# Mutating an antibody Fv against a DUF86 domain-containing protein

The target is a DUF86 domain-containing protein from Lentisphaerota.

Target sequence: MNRDLDRIDHMLLSIEKILTITAVPYDEFMKSFEKQDAASLNFAILGEAAGRLSDEFRAGHPEIPWSSMIGMRNVLIHDYIKTDYRFIWEAAKKNLPSLKTELLKIRKSLS

Starting Fv, numbered sequentially along each chain: VH: EVQLVESGGGLVQPGGSLRLSCAASGFTFDDYTMTWVRQAPGKGLEWVSYISEDGIITYYADSVKGRFTISRDNSKNTLYLQMNSLRAEDTAVYYCAREISLLFRDGLDVWGQGTLVTVSS VL: DIQMTQSPSSLSASVGDRVTITCQASQDFNFPLNWYQQKPGKAPKLLIYDNSKLKTGVPSRFSGSGSGTDFTFTISSLQPEDIATYYCQQGFSTYLTFGQGTKVEIK

Modelled complex:
């Protein structure tokens, strides 16, 4: 079993969940601790899966912001009280669609 | 050609106000997060403020919070910084900068040449 | 709140020397780190982003490395046009923090 393929699939699943959770108006997201917590958890899962990929795999795909995803997970785990949900929303809306597209290309090359 | 051009700097007395403008060209302005960074004479770089692509989300450094307001007009490709209650420590060259369009804010890839704000009696 | 500490604050080196500047973050969030060059009287210019990625058009004598809290910027062979102040910057999350800068001069 290709562990890198499994980790890419975990990342894609977490991204789909975040995109679904944030498919509401901004004000609704900011009033919902449930959506905030669910999005934050899935960003942490995304970063964890990115961190479990090999150094060689990540070096082979420099177009992917690996350090940013891992850094997001670290903030969410170690400094969760200071989580700024405006930043969670912005990352979801600004960055995840293009990240999904790039990860799908990588997944295709592995199968 | 991607360009940012600041304007509106000048000499102002303490307690006064100025409005800085940053004109953007050569890229799709409303796809990008924008930032103001300042540099006091002989000093290092200090982040001032940040605004999201659609203008809904703003952040400010503690040193300017409550006194400065960042805004943007995407129809005019222009970023603004309204500076009120100016103090001597606000004296600096003010740069506008564009965030590199990658996941999470990875860096400021385009900078203007800066506009000088001098706050003195 | 993350503080970025650069070392040294200034240095002098000869043309052709290897120059090393370090940057230390006050917390280990593994945030991506950026390096900027500011020549006298000019705006800053991004050289390196995401710890080690060279921006297009930047000469290969510039490099970055490190992770966690400890980051290194290197000029493999100092050139006269590299006289500048260099800044590290933590570029992730809701706050952006610059190091205090390192002034590089030619002997």
């Amino acid at each position: 079993m290709n562990r890198d393929l499994d980790r890419i699939d975990h990342m894609l699943l977490s991204i789909e969940k975040i995109l679904t959770i944030t498919a509401v108006p901004y004000d609704e997201f900011m009033k919902s601790f449930e959506k905030q917590d669910a999005a934050s958890l899935n960003f942490a899962i995304l970063g964890e899966a990115a961190g479990r990929l090999s150094d060689e795999f990540r070096a082979g795909h420099p177009e992917i912001p690996w350090s940013s995803m891992i850094g997001m997970r670290n903030v969410l785990i170690h400094d969760y009280i200071k989580t700024d949900y405006r930043f969670i929303w912005e990352a979801a809306k600004k960055n995840l669609p293009s990240l999904k597209t790039e990860l799908l290309k990588i997944r295709k090359s592995l199968s | 050609e991607v360009q940012l051009v600041e304007s509106g700097g000048g000499l102002v007395q303490p307690g006064g106000s100025l409005r800085l403008s940053c004109a953007a060209s050569g890229f799709t302005f409303d796809d990008y997060t924008m930032t103001w960074v300042r540099q006091a004479p002989g000093k290092g770089l200090e982040w001032v403020s940040y605004i999201s692509e659609d203008g809904i989300i703003t952040y400010y450094a503690d040193s300017v919070k409550g006194r400065f307001t960042i805004s943007r007009d995407n129809s005019k490709n222009t970023l603004y910084l309204q500076m009120n209650s100016l103090r001597a420590e606000d004296t600096a060259v003010y740069y506008c900068a564009r965030e590199i369009s990658l996941l999470f804010r990875d860096g400021l890839d385009v900078w203007g040449q800066g506009t000088l704000v001098t706050v003195s009696s | 709140d993350i503080q970025m500490t650069q070392s040294p604050s200034s240095l002098s080196a000869s043309v052709g020397d290897r120059v090393t500047i370090t940057c230390q973050a006050s917390q280990d969030f593994n945030f991506p780190l950026n390096w900027y060059q500011q020549k006298p009287g000019k705006a800053p210019k991004l050289l390196i982003y995401d710890n080690s990625k060279l921006k297009t058009g930047v000469p290969s004598r510039f490099s970055g490395s490190g992770s966690g809290t400890d980051f290194t910027f290197t000029i493999s062979s100092l050139q006269p046009e590299d006289i500048a102040t260099y800044y590290c910057q933590q570029g992730f999350s809701t706050y952006l923090t610059f190091g205090q800068g390192t002034k590089v001069e030619i002997k």

All structures and effects described here come from computation, and none has been measured experimentally.

## Step 1: heavy-chain serine 52 to arginine

With this CDR-H2 mutation, the design ranks worse than its parent, the starting Fv. Ser52 only grazes the target's Glu90. Arginine could in principle pair with that carboxylate, but the variant has no reliable predicted pose. The site may lack room for so long a side chain.

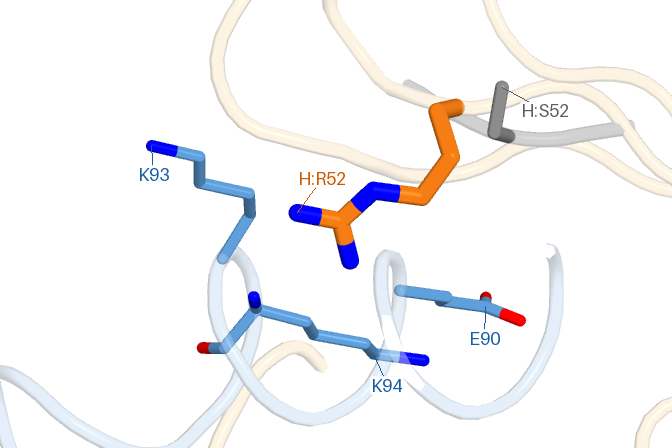
Heavy-chain serine 52 to arginine near target Glu90, Lys93 and Lys94, with the old side chain gray, the new one orange and target residues blue. Here and below, any dashes link polar atoms that lie close in one sampled model; only those that persist from model to model count as bonds in the text.

## Step 2: heavy-chain isoleucine 56 to valine, light-chain phenylalanine 29 to glutamate and serine 93 to isoleucine

Together these give a poorer predicted binder, and the parent stays. In the parent, CDR-H2 Ile56 lies against target Tyr26, CDR-L1 Phe29 covers target Val75 and Asp79, and CDR-L3 Ser93 brushes target Phe87. The variant cannot be placed with confidence. Swapping a ring for a carboxylate beside Asp79 is a plausible cause, though untested alone.

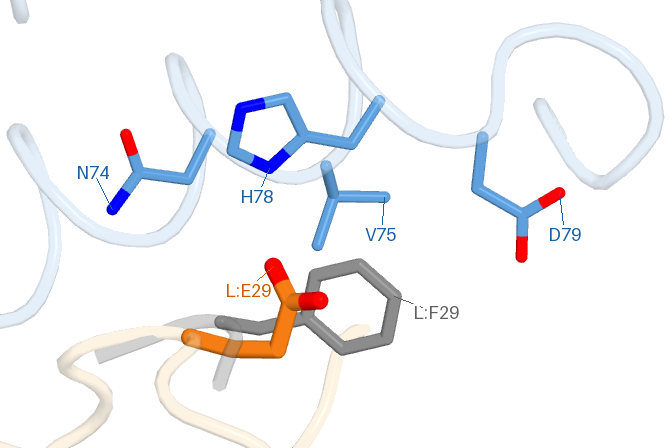
Light-chain phenylalanine 29 to glutamate, with target Asn74, Val75, His78 and Asp79.

## Step 3: heavy-chain aspartate 106 to tyrosine, light-chain phenylalanine 31 to leucine and serine 93 to methionine

This combination ranks better and becomes the parent. Light-chain Met93 reaches target Val75, Thr83 and Phe87, a largely nonpolar patch that suits a flexible hydrophobic chain. CDR-L1 Leu31 keeps the phenylalanine's contacts with target Gly71 and Val75, while CDR-H3 position 106 makes no lasting contact in either form.

Elsewhere, the backbone of light-chain Phe29 gains a hydrogen bond to target Asn74, and heavy-chain Glu99 loses its salt bridge to target Lys94. Met93 is the most visible gain, but its share cannot be separated from the others.

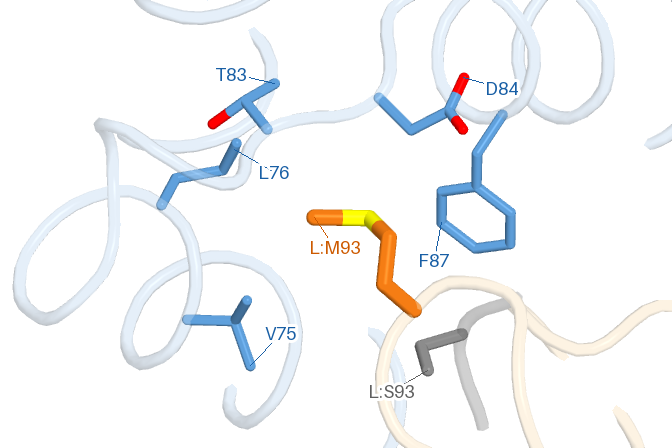
Light-chain serine 93 to methionine, with target Val75, Leu76, Thr83, Asp84 and Phe87.

## Step 4: heavy-chain tyrosine 50 to leucine and light-chain proline 32 to histidine

The pair ranks far worse and is dropped. In the parent, CDR-H2 Tyr50 touches and hydrogen-bonds to target Glu90, and CDR-L1 Pro32 sits against target Ser67 and Ser68. Leucine cannot make that bond, and histidine puts a larger, polar ring against the helix. Either could matter, and no trustworthy pose emerges to distinguish them.

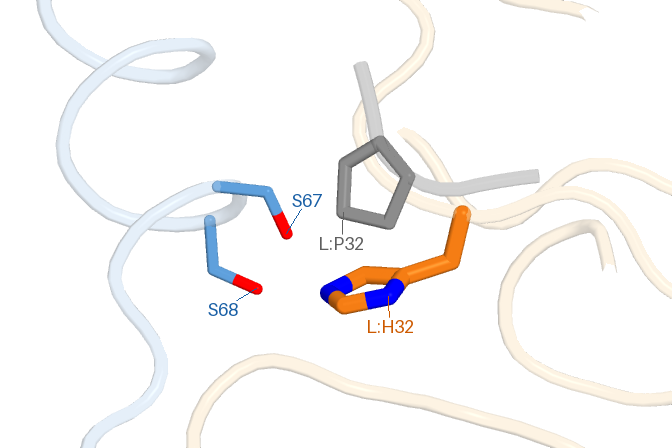
Light-chain proline 32 to histidine, with target Ser67 and Ser68.

## Step 5: heavy-chain leucine 102 to glutamate

The Glu102 variant is expected to be a stronger binder and is carried forward. In CDR-H3, Leu102 rests on target Phe87, whereas the glutamate makes no steady contact. Its neighbours adjust: heavy-chain Leu103 leaves target Met72 for Pro65 and Leu99, and the heavy-chain Phe104 backbone hydrogen-bonds to target Asn95. The benefit is probably indirect, with a residue that prefers solvent letting the loop settle differently.

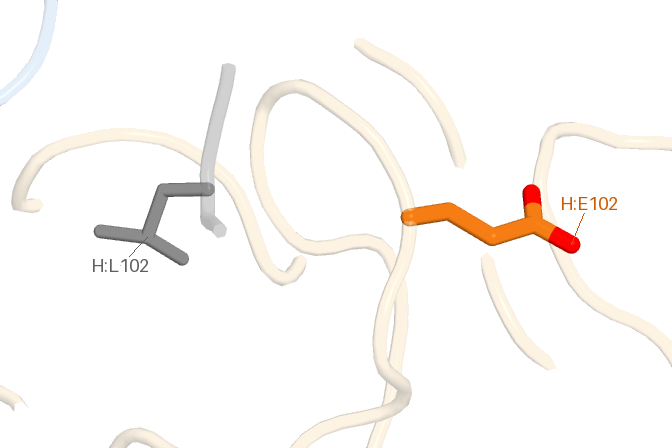
Heavy-chain leucine 102 to glutamate, with the old binder laid onto the new pose and no target residue close enough to draw.

## Step 6: heavy-chain tyrosine 50 to phenylalanine and light-chain phenylalanine 29 to tyrosine

Removing one hydroxyl and adding another yields a poorer predicted binder, so the parent stands. Heavy-chain Phe50 loses the hydrogen bond to target Glu90 and leans on Phe87 instead, while light-chain Phe92 loses its contact with that ring. Light-chain Tyr29 gains a hydrogen bond to target Asp79 but gives up His78. The new bond evidently does not rescue the pair.

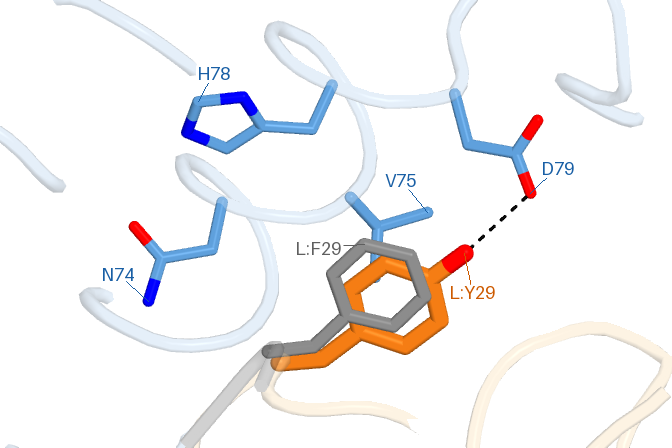
Light-chain phenylalanine 29 to tyrosine, with target Asn74, Val75, His78 and Asp79.

## Step 7: heavy-chain threonine 58 to aspartate and phenylalanine 104 to asparagine, light-chain methionine 93 to valine

This trio ranks far worse and is discarded. In the parent, CDR-H3 Phe104 fills a mostly hydrophobic site among target Phe43, Pro65, Ser68, Ala91, Asn95 and Leu99. The backbone of CDR-H2 Thr58 hydrogen-bonds to target Arg86, and light-chain Met93 meets target Phe87. The variant has no dependable pose. I suspect the small, polar asparagine most, since it is poorly suited to that site.

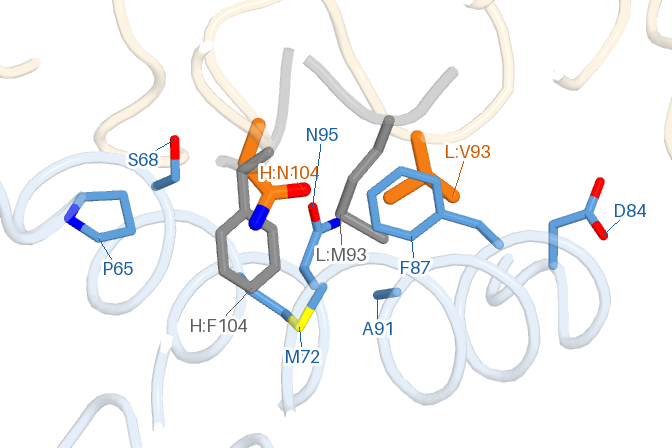
Heavy-chain phenylalanine 104 to asparagine and light-chain methionine 93 to valine, laid onto the parent's pose, with target Pro65, Ser68, Met72, Phe87, Ala91 and Asn95.

## Step 8: light-chain methionine 93 to phenylalanine

Phenylalanine here ranks about the same, and methionine is retained. The ring keeps the contact with target Phe87 and extends to Glu90. The position seems to accept either large hydrophobic side chain, with nothing gained from the extra contact.

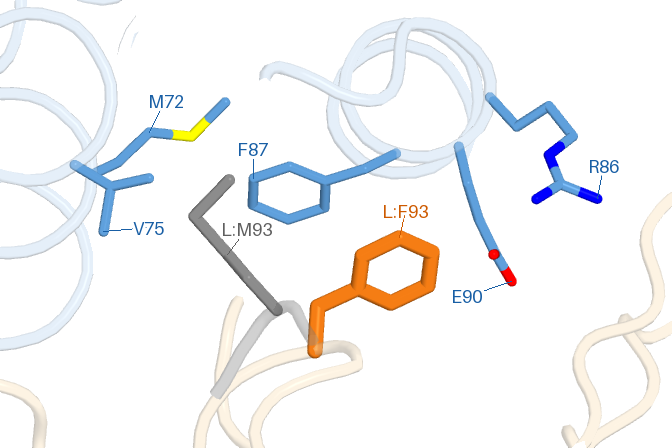
Light-chain methionine 93 to phenylalanine, with target Met72, Val75, Arg86, Phe87 and Glu90.

## Step 9: heavy-chain leucine 103 to methionine

This CDR-H3 mutation makes a better predicted binder, which takes over as parent. Met103 preserves the leucine's contacts with target Pro65, Asn95, Ser98 and Leu99 and also reaches the target's Glu102. A longer, unbranched chain probably follows this helix face more closely. Meanwhile, light-chain Phe92 trades target Phe87 for Gly71.

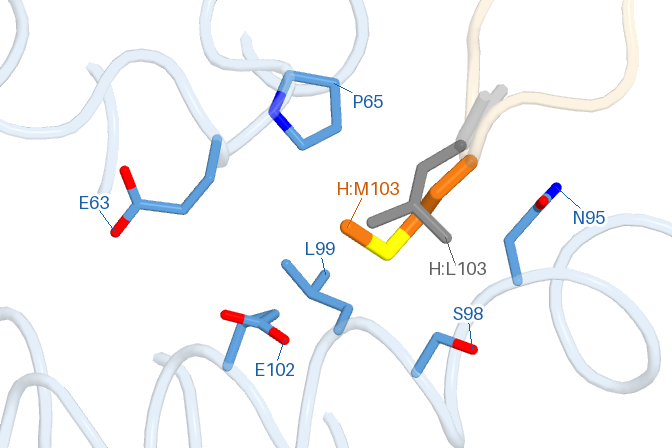
Heavy-chain leucine 103 to methionine, with target Glu63, Pro65, Asn95, Ser98, Leu99 and Glu102.

## Step 10: heavy-chain phenylalanine 104 to leucine and light-chain asparagine 30 to aspartate

The double mutant ranks better, and both mutations are kept. Heavy-chain Leu104 retains target Pro65, Asn95 and a backbone hydrogen bond to Ser68. It loses Phe43, Ala91, Leu96, Leu99 and the backbone bond to Asn95. CDR-L1 Asp30, like the asparagine, only skims target Ser67, Ile70, Gly71 and Asn74. The contacts do not explain the gain, but they show that position 104 need not be aromatic.

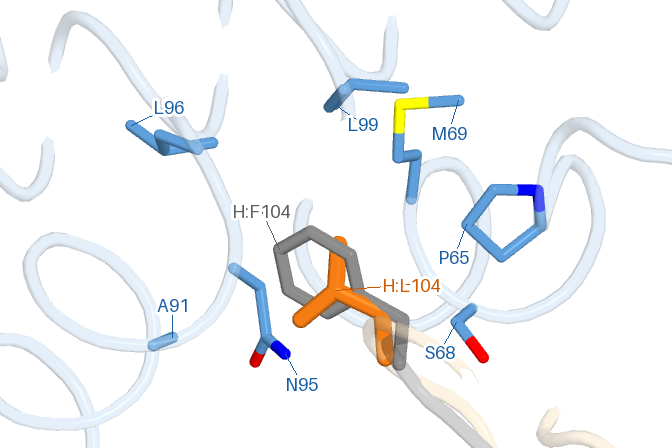
Heavy-chain phenylalanine 104 to leucine, with target Pro65, Ser68, Met69, Ala91, Asn95, Leu96 and Leu99.

## Step 11: heavy-chain tyrosine 50 to serine and light-chain asparagine 51 to tyrosine

This variant is expected to be a much weaker binder and is set aside. Heavy-chain Tyr50 now lies against target Phe87, a contact that serine fails to hold. CDR-L2 Asn51 hydrogen-bonds to target Ser67, which tyrosine merely grazes. The pose shifts: heavy-chain Ile56 leaves target Tyr26, and heavy-chain Met103 moves from target Pro65 to Phe43 and Met69. Losing a support on each chain may be what lets the Fv slide.

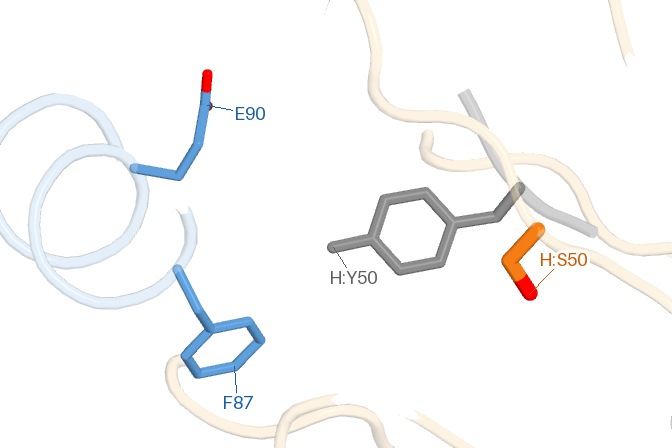
Heavy-chain tyrosine 50 to serine, with target Phe87 and Glu90.

## Step 12: light-chain glycine 91 to leucine

Leucine at this CDR-L3 position ranks far worse, so glycine stays. Gly91 has no steady target contact, and Leu91 does reach target Phe87. However, light-chain Phe92 comes away from target Ser68 and Met72, and light-chain Phe29 from His78. Although light-chain Phe92 and Met93 pick up target Val75, the added bulk appears to push the loop out of a more favourable arrangement.

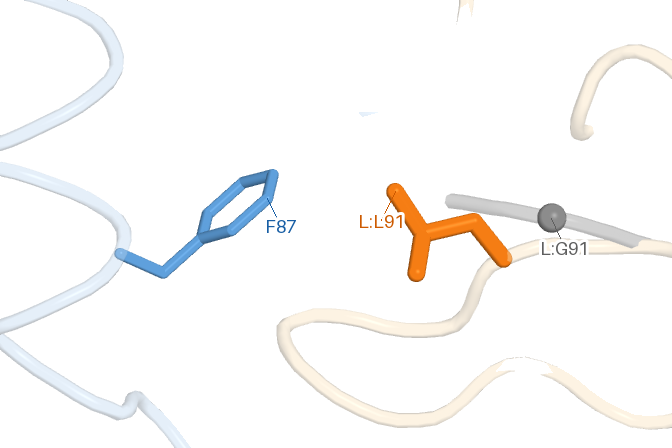
Light-chain glycine 91 to leucine, with target Phe87.

## Step 13: heavy-chain glutamate 53 to arginine and tyrosine 59 to histidine

These CDR-H2 mutations produce a poorer predicted binder and are not kept. Glu53 sits near the like charge of target Glu90 but forms a salt bridge with Lys94. Arginine removes both the repulsion and the bridge, hardly touching the lysine. Tyr59 rests against target Phe87, whereas the smaller histidine only brushes Arg86. Either loss could account for the decline.

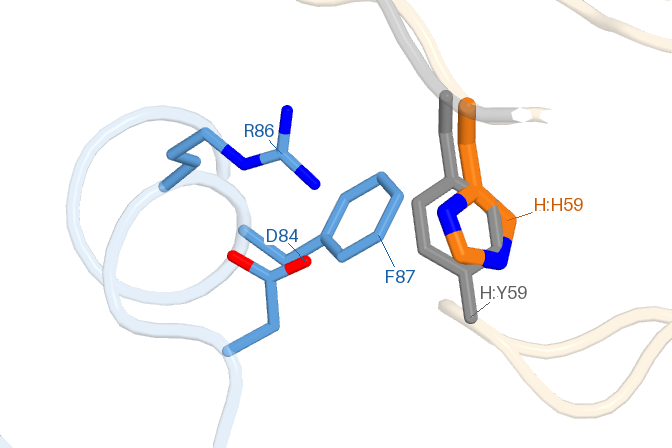
Heavy-chain tyrosine 59 to histidine, with target Asp84, Arg86 and Phe87.

## Step 14: light-chain threonine 94 to glycine

On its own, this CDR-L3 mutation ranks far worse, leaving the parent in place. Thr94 presses against target Phe87, which glycine scarcely reaches. Heavy-chain Tyr59 also loses Phe87, and heavy-chain Met103 loses target Ser98 and Glu102. New polar bonds from heavy-chain Thr33 and Glu99 to target Lys94 do not compensate. The threonine probably both covers the ring and steadies its own loop.

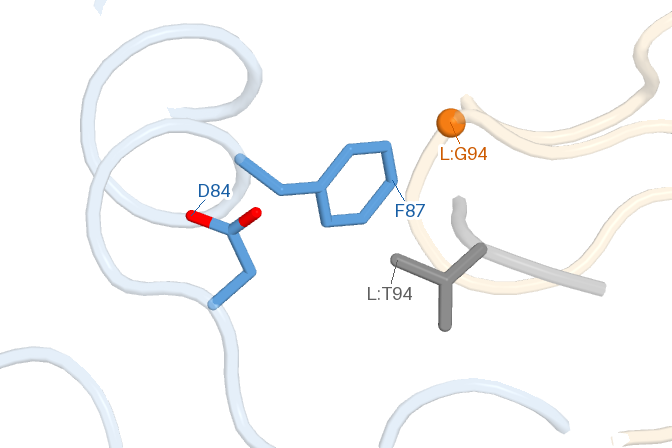
Light-chain threonine 94 to glycine, with target Asp84 and Phe87.

## Step 15: light-chain phenylalanine 29 to tyrosine, threonine 94 to glycine and leucine 96 to valine

The triple mutant is a much poorer predicted binder and is not adopted. Tyr29 again trades target His78 for a hydrogen bond to Asp79. Gly94 again loosens the hold on target Phe87, which heavy-chain Tyr59 also loses. CDR-L3 position 96 has no steady target contact before or after. Given step 14, the glycine alone could explain the drop.

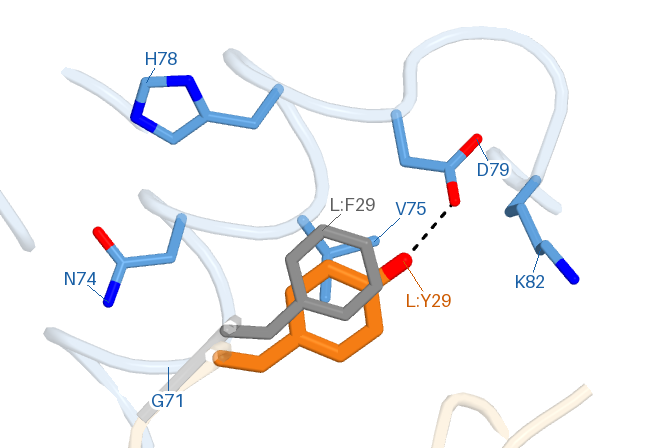
Light-chain phenylalanine 29 to tyrosine, with target Gly71, Asn74, Val75, His78, Asp79 and Lys82.

## The resulting design

The best design is the one from step 10, which ranks far better than the start and has a confidently predicted interface. It carries heavy-chain Glu102, Met103, Leu104 and Tyr106, and light-chain Asp30, Leu31 and Met93.

Final Fv: VH: EVQLVESGGGLVQPGGSLRLSCAASGFTFDDYTMTWVRQAPGKGLEWVSYISEDGIITYYADSVKGRFTISRDNSKNTLYLQMNSLRAEDTAVYYCAREISEMLRYGLDVWGQGTLVTVSS VL: DIQMTQSPSSLSASVGDRVTITCQASQDFDLPLNWYQQKPGKAPKLLIYDNSKLKTGVPSRFSGSGSGTDFTFTISSLQPEDIATYYCQQGFMTYLTFGQGTKVEIK

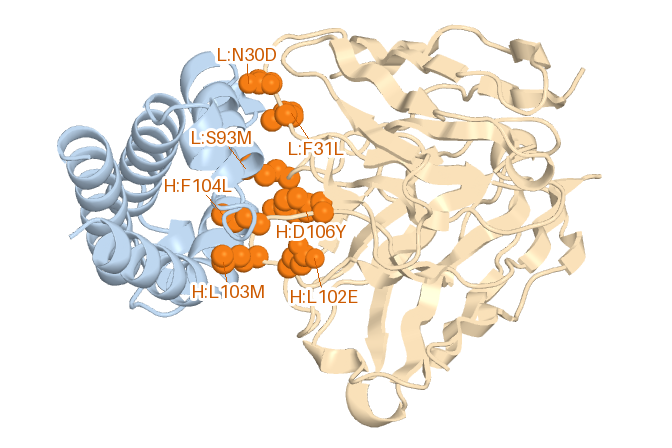
The whole final complex, with the target pale blue, the binder pale orange and side chains that differ from the start as orange spheres.

## What this target wants

The predictions favour keeping target Phe87 surrounded by heavy-chain Tyr50 and Tyr59 and by light-chain Thr94 and a large hydrophobic residue at 93. Along target Pro65 and the helix from Asn95 to Glu102, they favour heavy-chain methionine at 103 and a hydrophobic residue at 104, where leucine suffices. Just before these, glutamate is preferred to leucine at 102.

The target stretch from Ser67 to Asp79 is met by light-chain Phe29, Leu31, Pro32 and Phe92, with hydrogen bonds from light-chain Asn51 and Tyr95. Heavy-chain Ile56 and Ile57 cover target Tyr26, and heavy-chain Glu53 pairs with target Lys94.

The clearest things to avoid are arginine at heavy-chain 52, leucine's bulk at light-chain 91 and glycine at light-chain 94. Replacing heavy-chain Tyr50 or light-chain Phe29 also looks unfavourable, although neither is tested alone. An added contact is favoured only conditionally: it seems to help little if the neighbouring residues lose their seating.